# Varying a minibinder against FliW

The starting design is a 69-residue minibinder that rests its first and third helices on a loop-rich surface of FliW, a flagellar assembly factor from Bacillaceae.

Target sequence: MKIATKYHGMQELAESEVLLFEEGLPGFGGEKKWVILPLTEENTFYVLQSAETANLAFILTSPFLTHPDYEFKLEEESVQAIGATQENITVFSIVSVKEPFKESTLNLQAPIVIDLKSRRGKQVILNDTNYEIRTPLFAKVESRGNDAC

Starting design: SPVRRMRALYKPALALLLFALKRQGYEPEGGRPQVERYYREVDRLVTFEEGVEFLRRVEREIRRAKEQQ

The two are predicted to dock like this:
């Protein structure tokens, strides 16, 4: 299938590369079909690209690169929505690139969770945590969570 | 290790910075050879502070070069 993309021009992708977000994303409930495209060679930054709207895309990274103690419980409703198994779940955080670049942030409060086997995903809102929507990407790694144990 | 984690972050972060600058119409004055020098420099970074300062310097150098033309 051919997909117009924000950063990669026209892409020809197999239907098996399409991820289903049955509820869309918050604020984009009608956008159910998405693909993940690499943005950098190190497999660290990706793009979550709407398969239907070329200008609709989000930059993703692993939250574990900057927050190795990042953790949350995936509620049963979310497990069922994505057909999750513990062995196939991938977690991303949305990155907001800022100017100056050092002020760029990632959203730790609302991770993107994808089950690789079912090819389904969801943006999950973590209401019971102190994680922030605008967490500095380049802040010093603090040991706040580690000392609590 | 902290050094290994830092290196894993700042090389891709350099790539993201260069991508963002290019979309705003900014490119390194020295072209591809200068980009390759930046990548070699990022591989030598040891501390978090060095990583942040490196990215700040790269951004400033690229923006300043365009402003002086």
């Amino acid at each position: 299938m051919k997909i117009a993309t924000k950063y990669h021009g026209m892409q020809e992708l197999a239907e098996s590369e399409v991820l289903l977000f049955e509820e869309g994303l918050p604020g984009f409930g009608g956008e159910k079909k998405w693909v993940i495209l690499p943005l950098t060679e190190e497999n660290t930054f990706y793009v979550l690209q709407s398969a239907e709207t070329a200008n609709l895309a989000f930059i993703l990274t692993s939250p574990f690169l900057t927050h190795p103690d990042y953790e949350f419980k995936l509620e049963e409703e979310s497990v069922q929505a994505i057909g999750a198994t513990q062995e196939n779940i991938t977690v991303f955080s949305i990155v907001s690139v800022k100017e100056p670049f050092k002020e760029s942030t990632l959203n730790l409060q609302a991770p993107i969770v994808i089950d690789l086997k079912s090819r389904r995903g969801k943006q999950v809102i973590l209401n019971d945590t102190n994680y922030e929507i605008r967490t500095p990407l380049f802040a010093k790694v603090e040991s706040r969570g580690n000392d609590a144990c | 290790s902290p050094v290994r984690r830092m290196r894993a972050l700042y090389k891709p972060a350099l790539a993201l910075l260069l991508f963002a600058l290019k979309r705003q119409g900014y490119e390194p004055e020295g072209g591809r050879p200068q980009v390759e020098r930046y990548y070699r420099e990022v591989d030598r970074l040891v501390t978090f502070e060095e990583g942040v300062e490196f990215l700040r310097r790269v951004e400033r150098e690229i923006r300043r070069a365009k402003e002086q033309q």

Along binder helix 1, L9, Y10 and A13 meet target F138, L16 and L17 meet target F101, and F19 and R23 reach target Y7. On helix 3, L55 touches both target phenylalanines, while E49 and R63 form salt bridges with target K140 and E99, respectively.

All structures and outcomes here are computed predictions, not laboratory measurements. Each candidate carries mutations in the binder and is compared with the parent, the best design so far.

## E49W

What does tryptophan do at position 49 of helix 3? E49W is predicted to diminish binding, and the parent stays. Tryptophan cannot form the glutamate's salt bridge with target K140, but the candidate has no reliable placement, so the cause is uncertain.

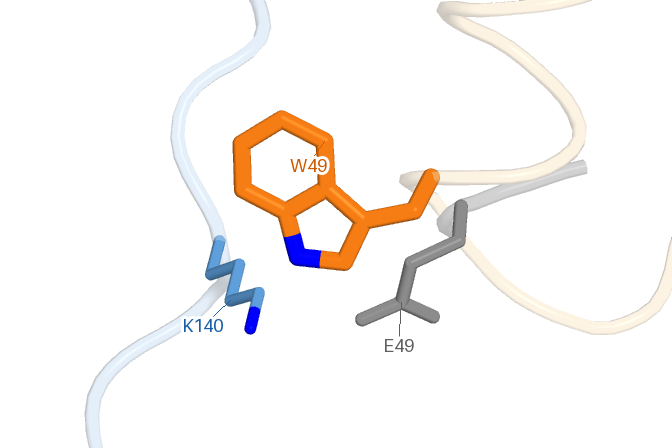
E49W overlaid on the parent's pose, with the old side chain gray, the new one orange and target K140 blue. Each close-up shows one of several predicted models, with close polar atoms joined by dashes; the discussion ignores those that don't recur across predictions.

## A20F

How does phenylalanine fare at position 20 of helix 1? A20F is predicted to boost binding greatly, and this candidate becomes the parent. Alanine only grazes target V97, whereas the ring lies against target Y7, I59 and V97, probably filling a vacant hydrophobic pocket. Nearby, binder L16 trades target V97 for L39.

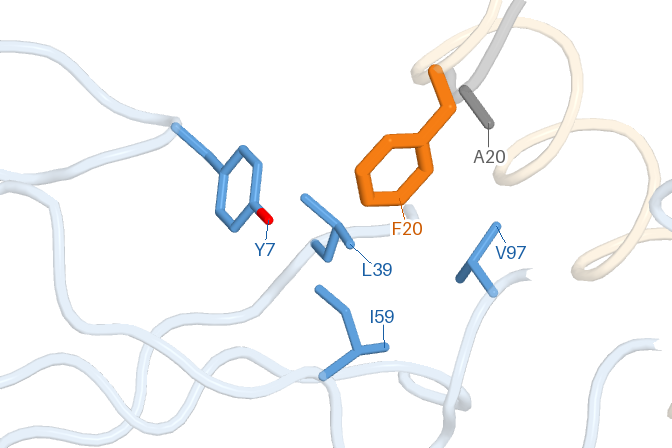
A20F among target Y7, L39, I59 and V97.

## E49M

Does methionine suit position 49? E49M is far inferior by the score and is dropped. In this parent, E49 has no lasting target contact, and the candidate cannot be placed with confidence, so contacts do not explain the loss.

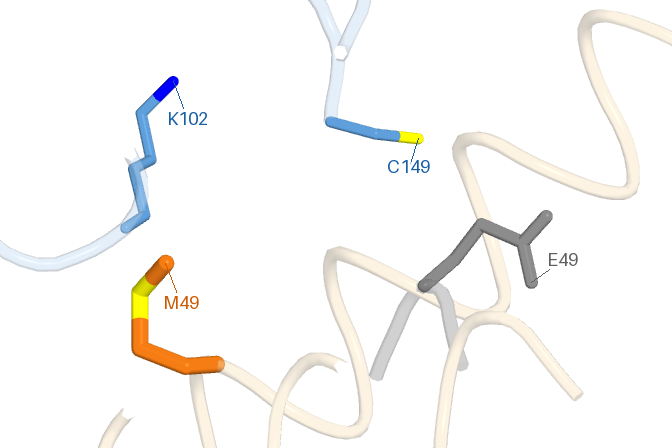
E49M overlaid on the parent's pose, with target K102 and C149.

## F20I and E49I

What if positions 20 and 49 both become isoleucine? Together, F20I and E49I are predicted to impair binding severely, and neither is kept. The binding arrangement becomes uncertain. Isoleucine may lack the ring's reach toward target Y7 and I59, but the glutamate is also gone, so either mutation could be responsible.

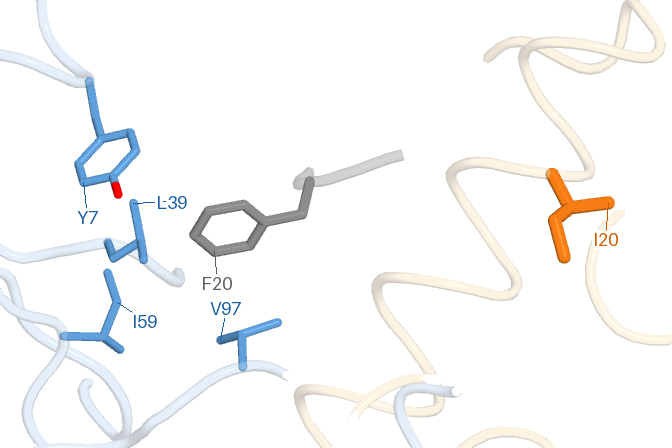
F20I overlaid on the parent's pose, with target Y7, L39, I59 and V97.

## L9D

Can aspartate stand in for leucine early in helix 1? L9D is predicted to diminish binding sharply and is set aside. Leucine nestles against target L65, T66 and F138, while the candidate finds no dependable fit. Burying a charge on this largely nonpolar patch is probably costly.

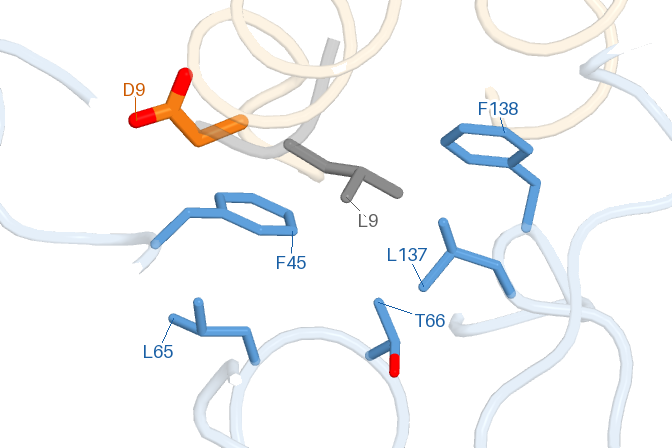
L9D with target F45, L65, T66, L137 and F138.

## Y10D and E49M

What comes of pairing Y10D in helix 1 with E49M? By the score, the pair is far inferior, leaving the parent unchanged. The ring that touches target F138 is removed, and no trustworthy pose emerges. Since E49M alone does much harm, the share due to Y10D is unknown.

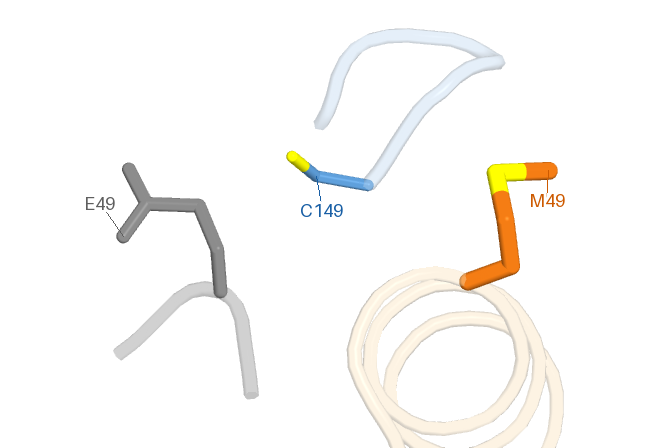
E49M overlaid on the parent's pose, with target C149.

## R63M

How does methionine compare with arginine late in helix 3? R63M is predicted to impair binding and is not retained. Arginine lies against target E99 and pairs with its charge, while methionine hardly reaches it. The lost salt bridge seems to outweigh a regained contact between binder F48 and target K140.

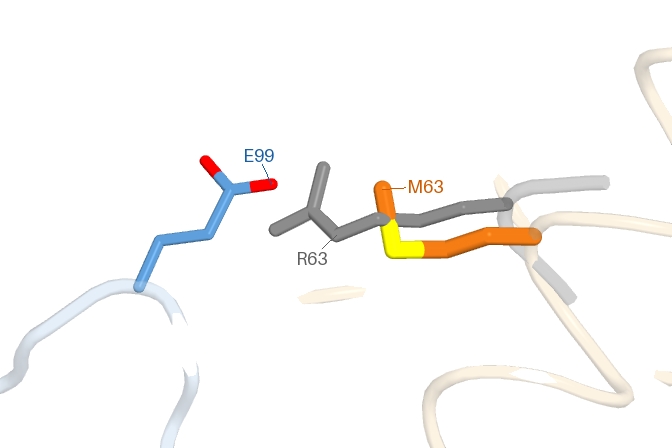
R63M beside target E99.

## K11D

What follows a charge reversal at position 11 of helix 1? K11D is far inferior by the score, so lysine stays. K11 only brushes target E42, and the candidate's position on FliW is unresolved. Aspartate may be repelled by this acidic loop, since charges can interact without close packing.

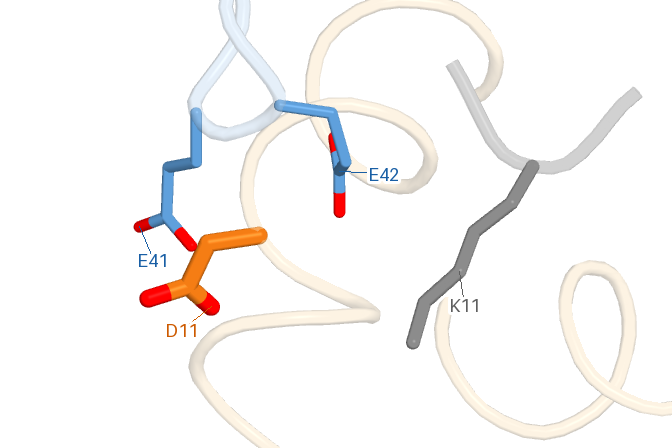
K11D overlaid on the parent's pose, with target E41 and E42.

## L55E

Does glutamate suit position 55 of helix 3? L55E greatly diminishes predicted binding and is discarded. Leucine contacts target F101 and F138, whereas the glutamate candidate has no convincing pose. Those aromatic rings probably offer a carboxylate little in return for the water it must shed.

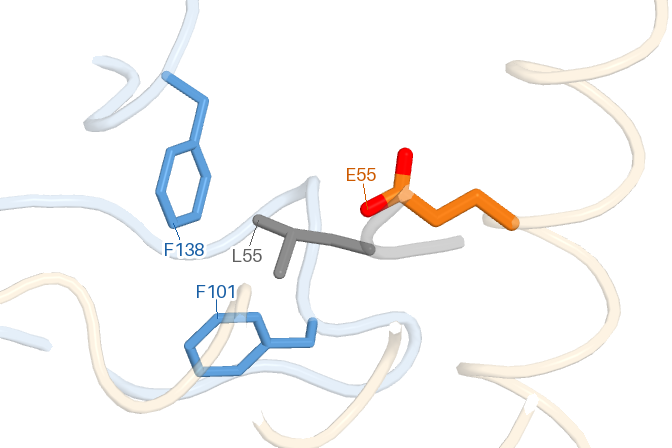
L55E overlaid on the parent's pose, with target F101 and F138.

## P12G and F48P

What happens when helix 1 loses a proline and helix 3 gains one? P12G with F48P is predicted to improve binding, and both pass into the new parent. P12 rests on target E42, T44 and F45, which glycine merely skims, and P48 likewise keeps little of the phenylalanine's contact with target A139.

Elsewhere, binder R5, A13 and V52 gain contacts with target L65, F101 and F138, respectively. Smaller side chains may let the helices settle differently, though neither mutation can be credited alone.

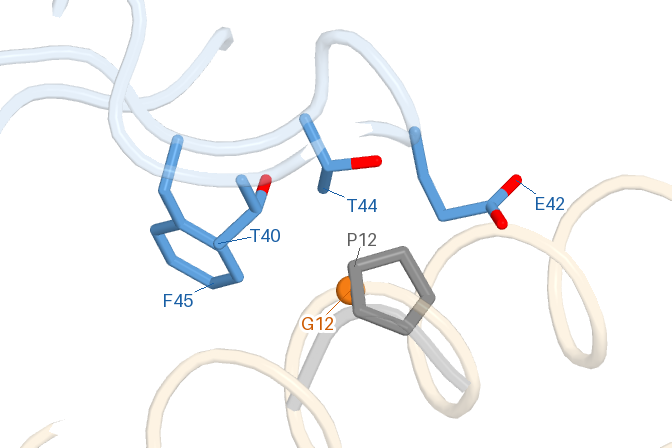
P12G with target T40, E42, T44 and F45.

## L17F and L55Y

How do aromatic rings fare in place of leucines on helices 1 and 3? The combination of L17F and L55Y is far inferior by the score, and both leucines stay. Position 17 still touches target F101, as does Y55, which gains a hydrogen bond to the backbone of target K102 but leaves target F138. Binder V52 and E53 also lose contacts. Crowding is plausible, from either ring or both.

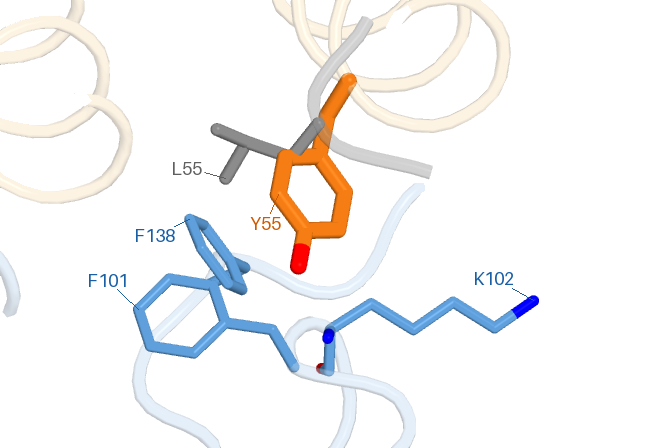
L55Y with target F101, K102 and F138.

## V52L

What does a longer side chain do at position 52 of helix 3? V52L is predicted to diminish binding, so the parent stands. Valine touches target K102, F138, A139 and V141, but leucine keeps only K102 and F138. Target V141 also exchanges binder E53 for P48, suggesting that the added length disturbs the local fit.

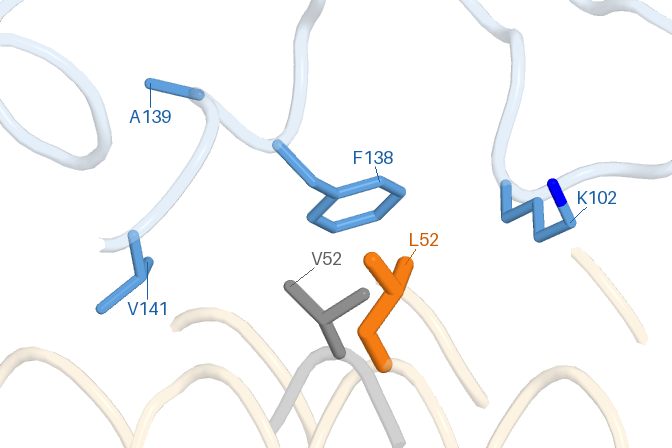
V52L with target K102, F138, A139 and V141.

## F20T

Can threonine serve at position 20? F20T is inferior by the score and goes no further. The small, polar residue keeps target V97 but loses Y7 and I59, and binder L16 shifts from target L39 back to V97. This resembles the starting arrangement with alanine, supporting the idea that the pocket favors a large ring.

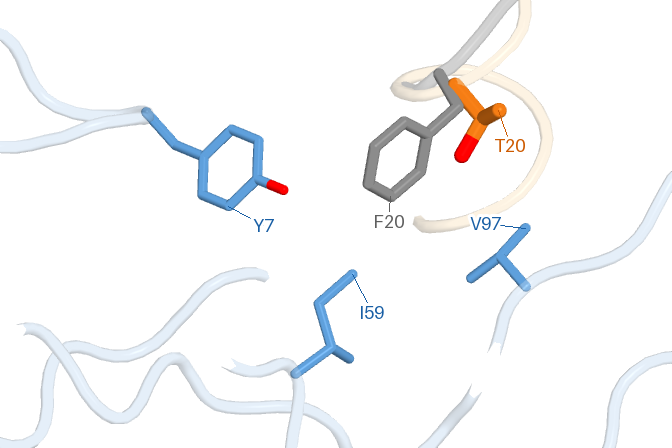
F20T with target Y7, I59 and V97.

## L16F

What about phenylalanine at position 16 of helix 1? L16F is predicted to impair binding heavily and is rejected. The ring retains leucine's contacts with target L39, F45 and F101 and adds I59 and V97, so the contacts alone do not explain the result. It may compete for room with binder F20, which already touches both added residues.

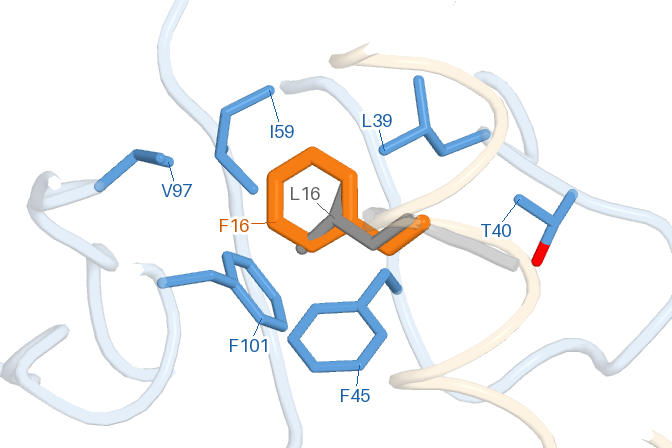
L16F among target L39, T40, F45, I59, V97 and F101.

## R56D

What does reversing the charge at position 56 of helix 3 bring? R56D is superior by the score and is carried forward. Both side chains lie against target K102, but only aspartate forms a salt bridge with it. The gain probably comes from turning repulsion between positive charges into attraction.

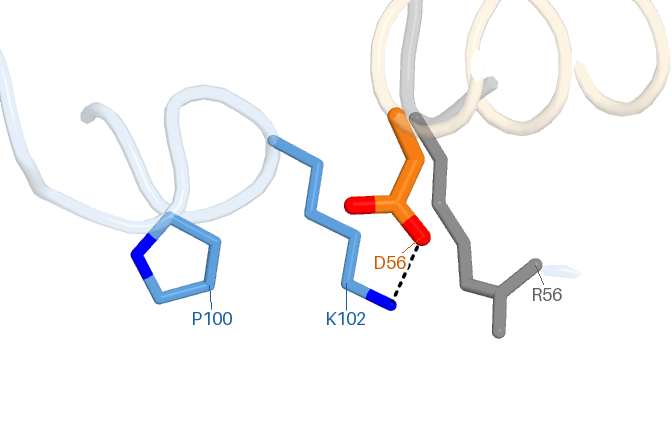
R56D with target P100 and K102.

## P48A and E59R

How do P48A and E59R fare together on helix 3? They are predicted to diminish binding, and neither is adopted. Position 48 scarcely meets target A139 either way. R59 replaces a like-charge encounter with target E99 by a salt bridge, but gives up the glutamate's packing and backbone hydrogen bond with target F101. Binder R63 also loses its own bridge to E99. The exchange may cost more than it gains, although P48A could contribute.

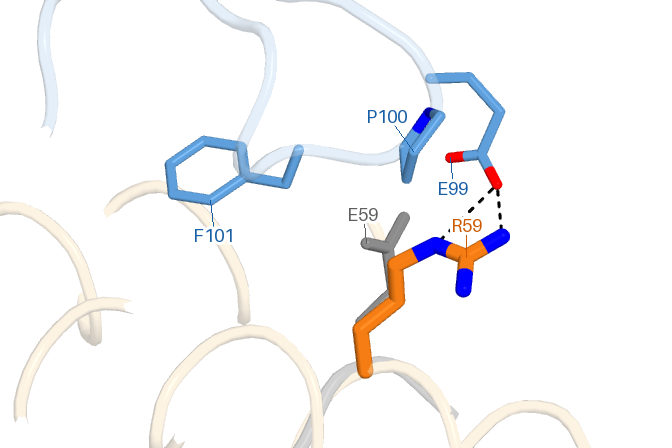
E59R with target E99, P100 and F101.

## The final design: P12G, A20F, F48P and R56D

The best design overall carries these four mutations. It is far superior to the start by the score, and its interface is predicted with confidence.

Final sequence: SPVRRMRALYKGALALLLFFLKRQGYEPEGGRPQVERYYREVDRLVTPEEGVEFLDRVEREIRRAKEQQ

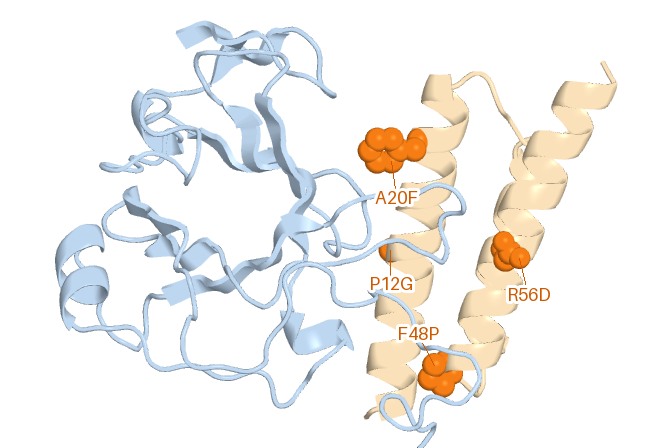
The final complex, with FliW pale blue, the binder pale orange and side chains that differ from the start as orange spheres.

## What FliW wants from a binder

The predictions favor a hydrophobic interface with carefully matched side chain sizes. Binder position 20 does best with phenylalanine reaching target Y7, I59 and V97. Leucines at binder positions 9, 16, 17 and 55, together with Y10, A13 and a compact V52, cover the surface around target F101 and F138. Binder G12 and P48 are favored as a pair.

Around this core, the preferred binder residues are D56 facing target K102, R63 facing target E99, and E59 hydrogen bonding to the backbone of target F101. Binder K11 and E49 also appear worth keeping despite little direct contact.

The predictions argue against acidic residues at binder positions 9, 11 and 55, smaller side chains at 20, and added bulk at 16, at 52, or at 17 and 55 together.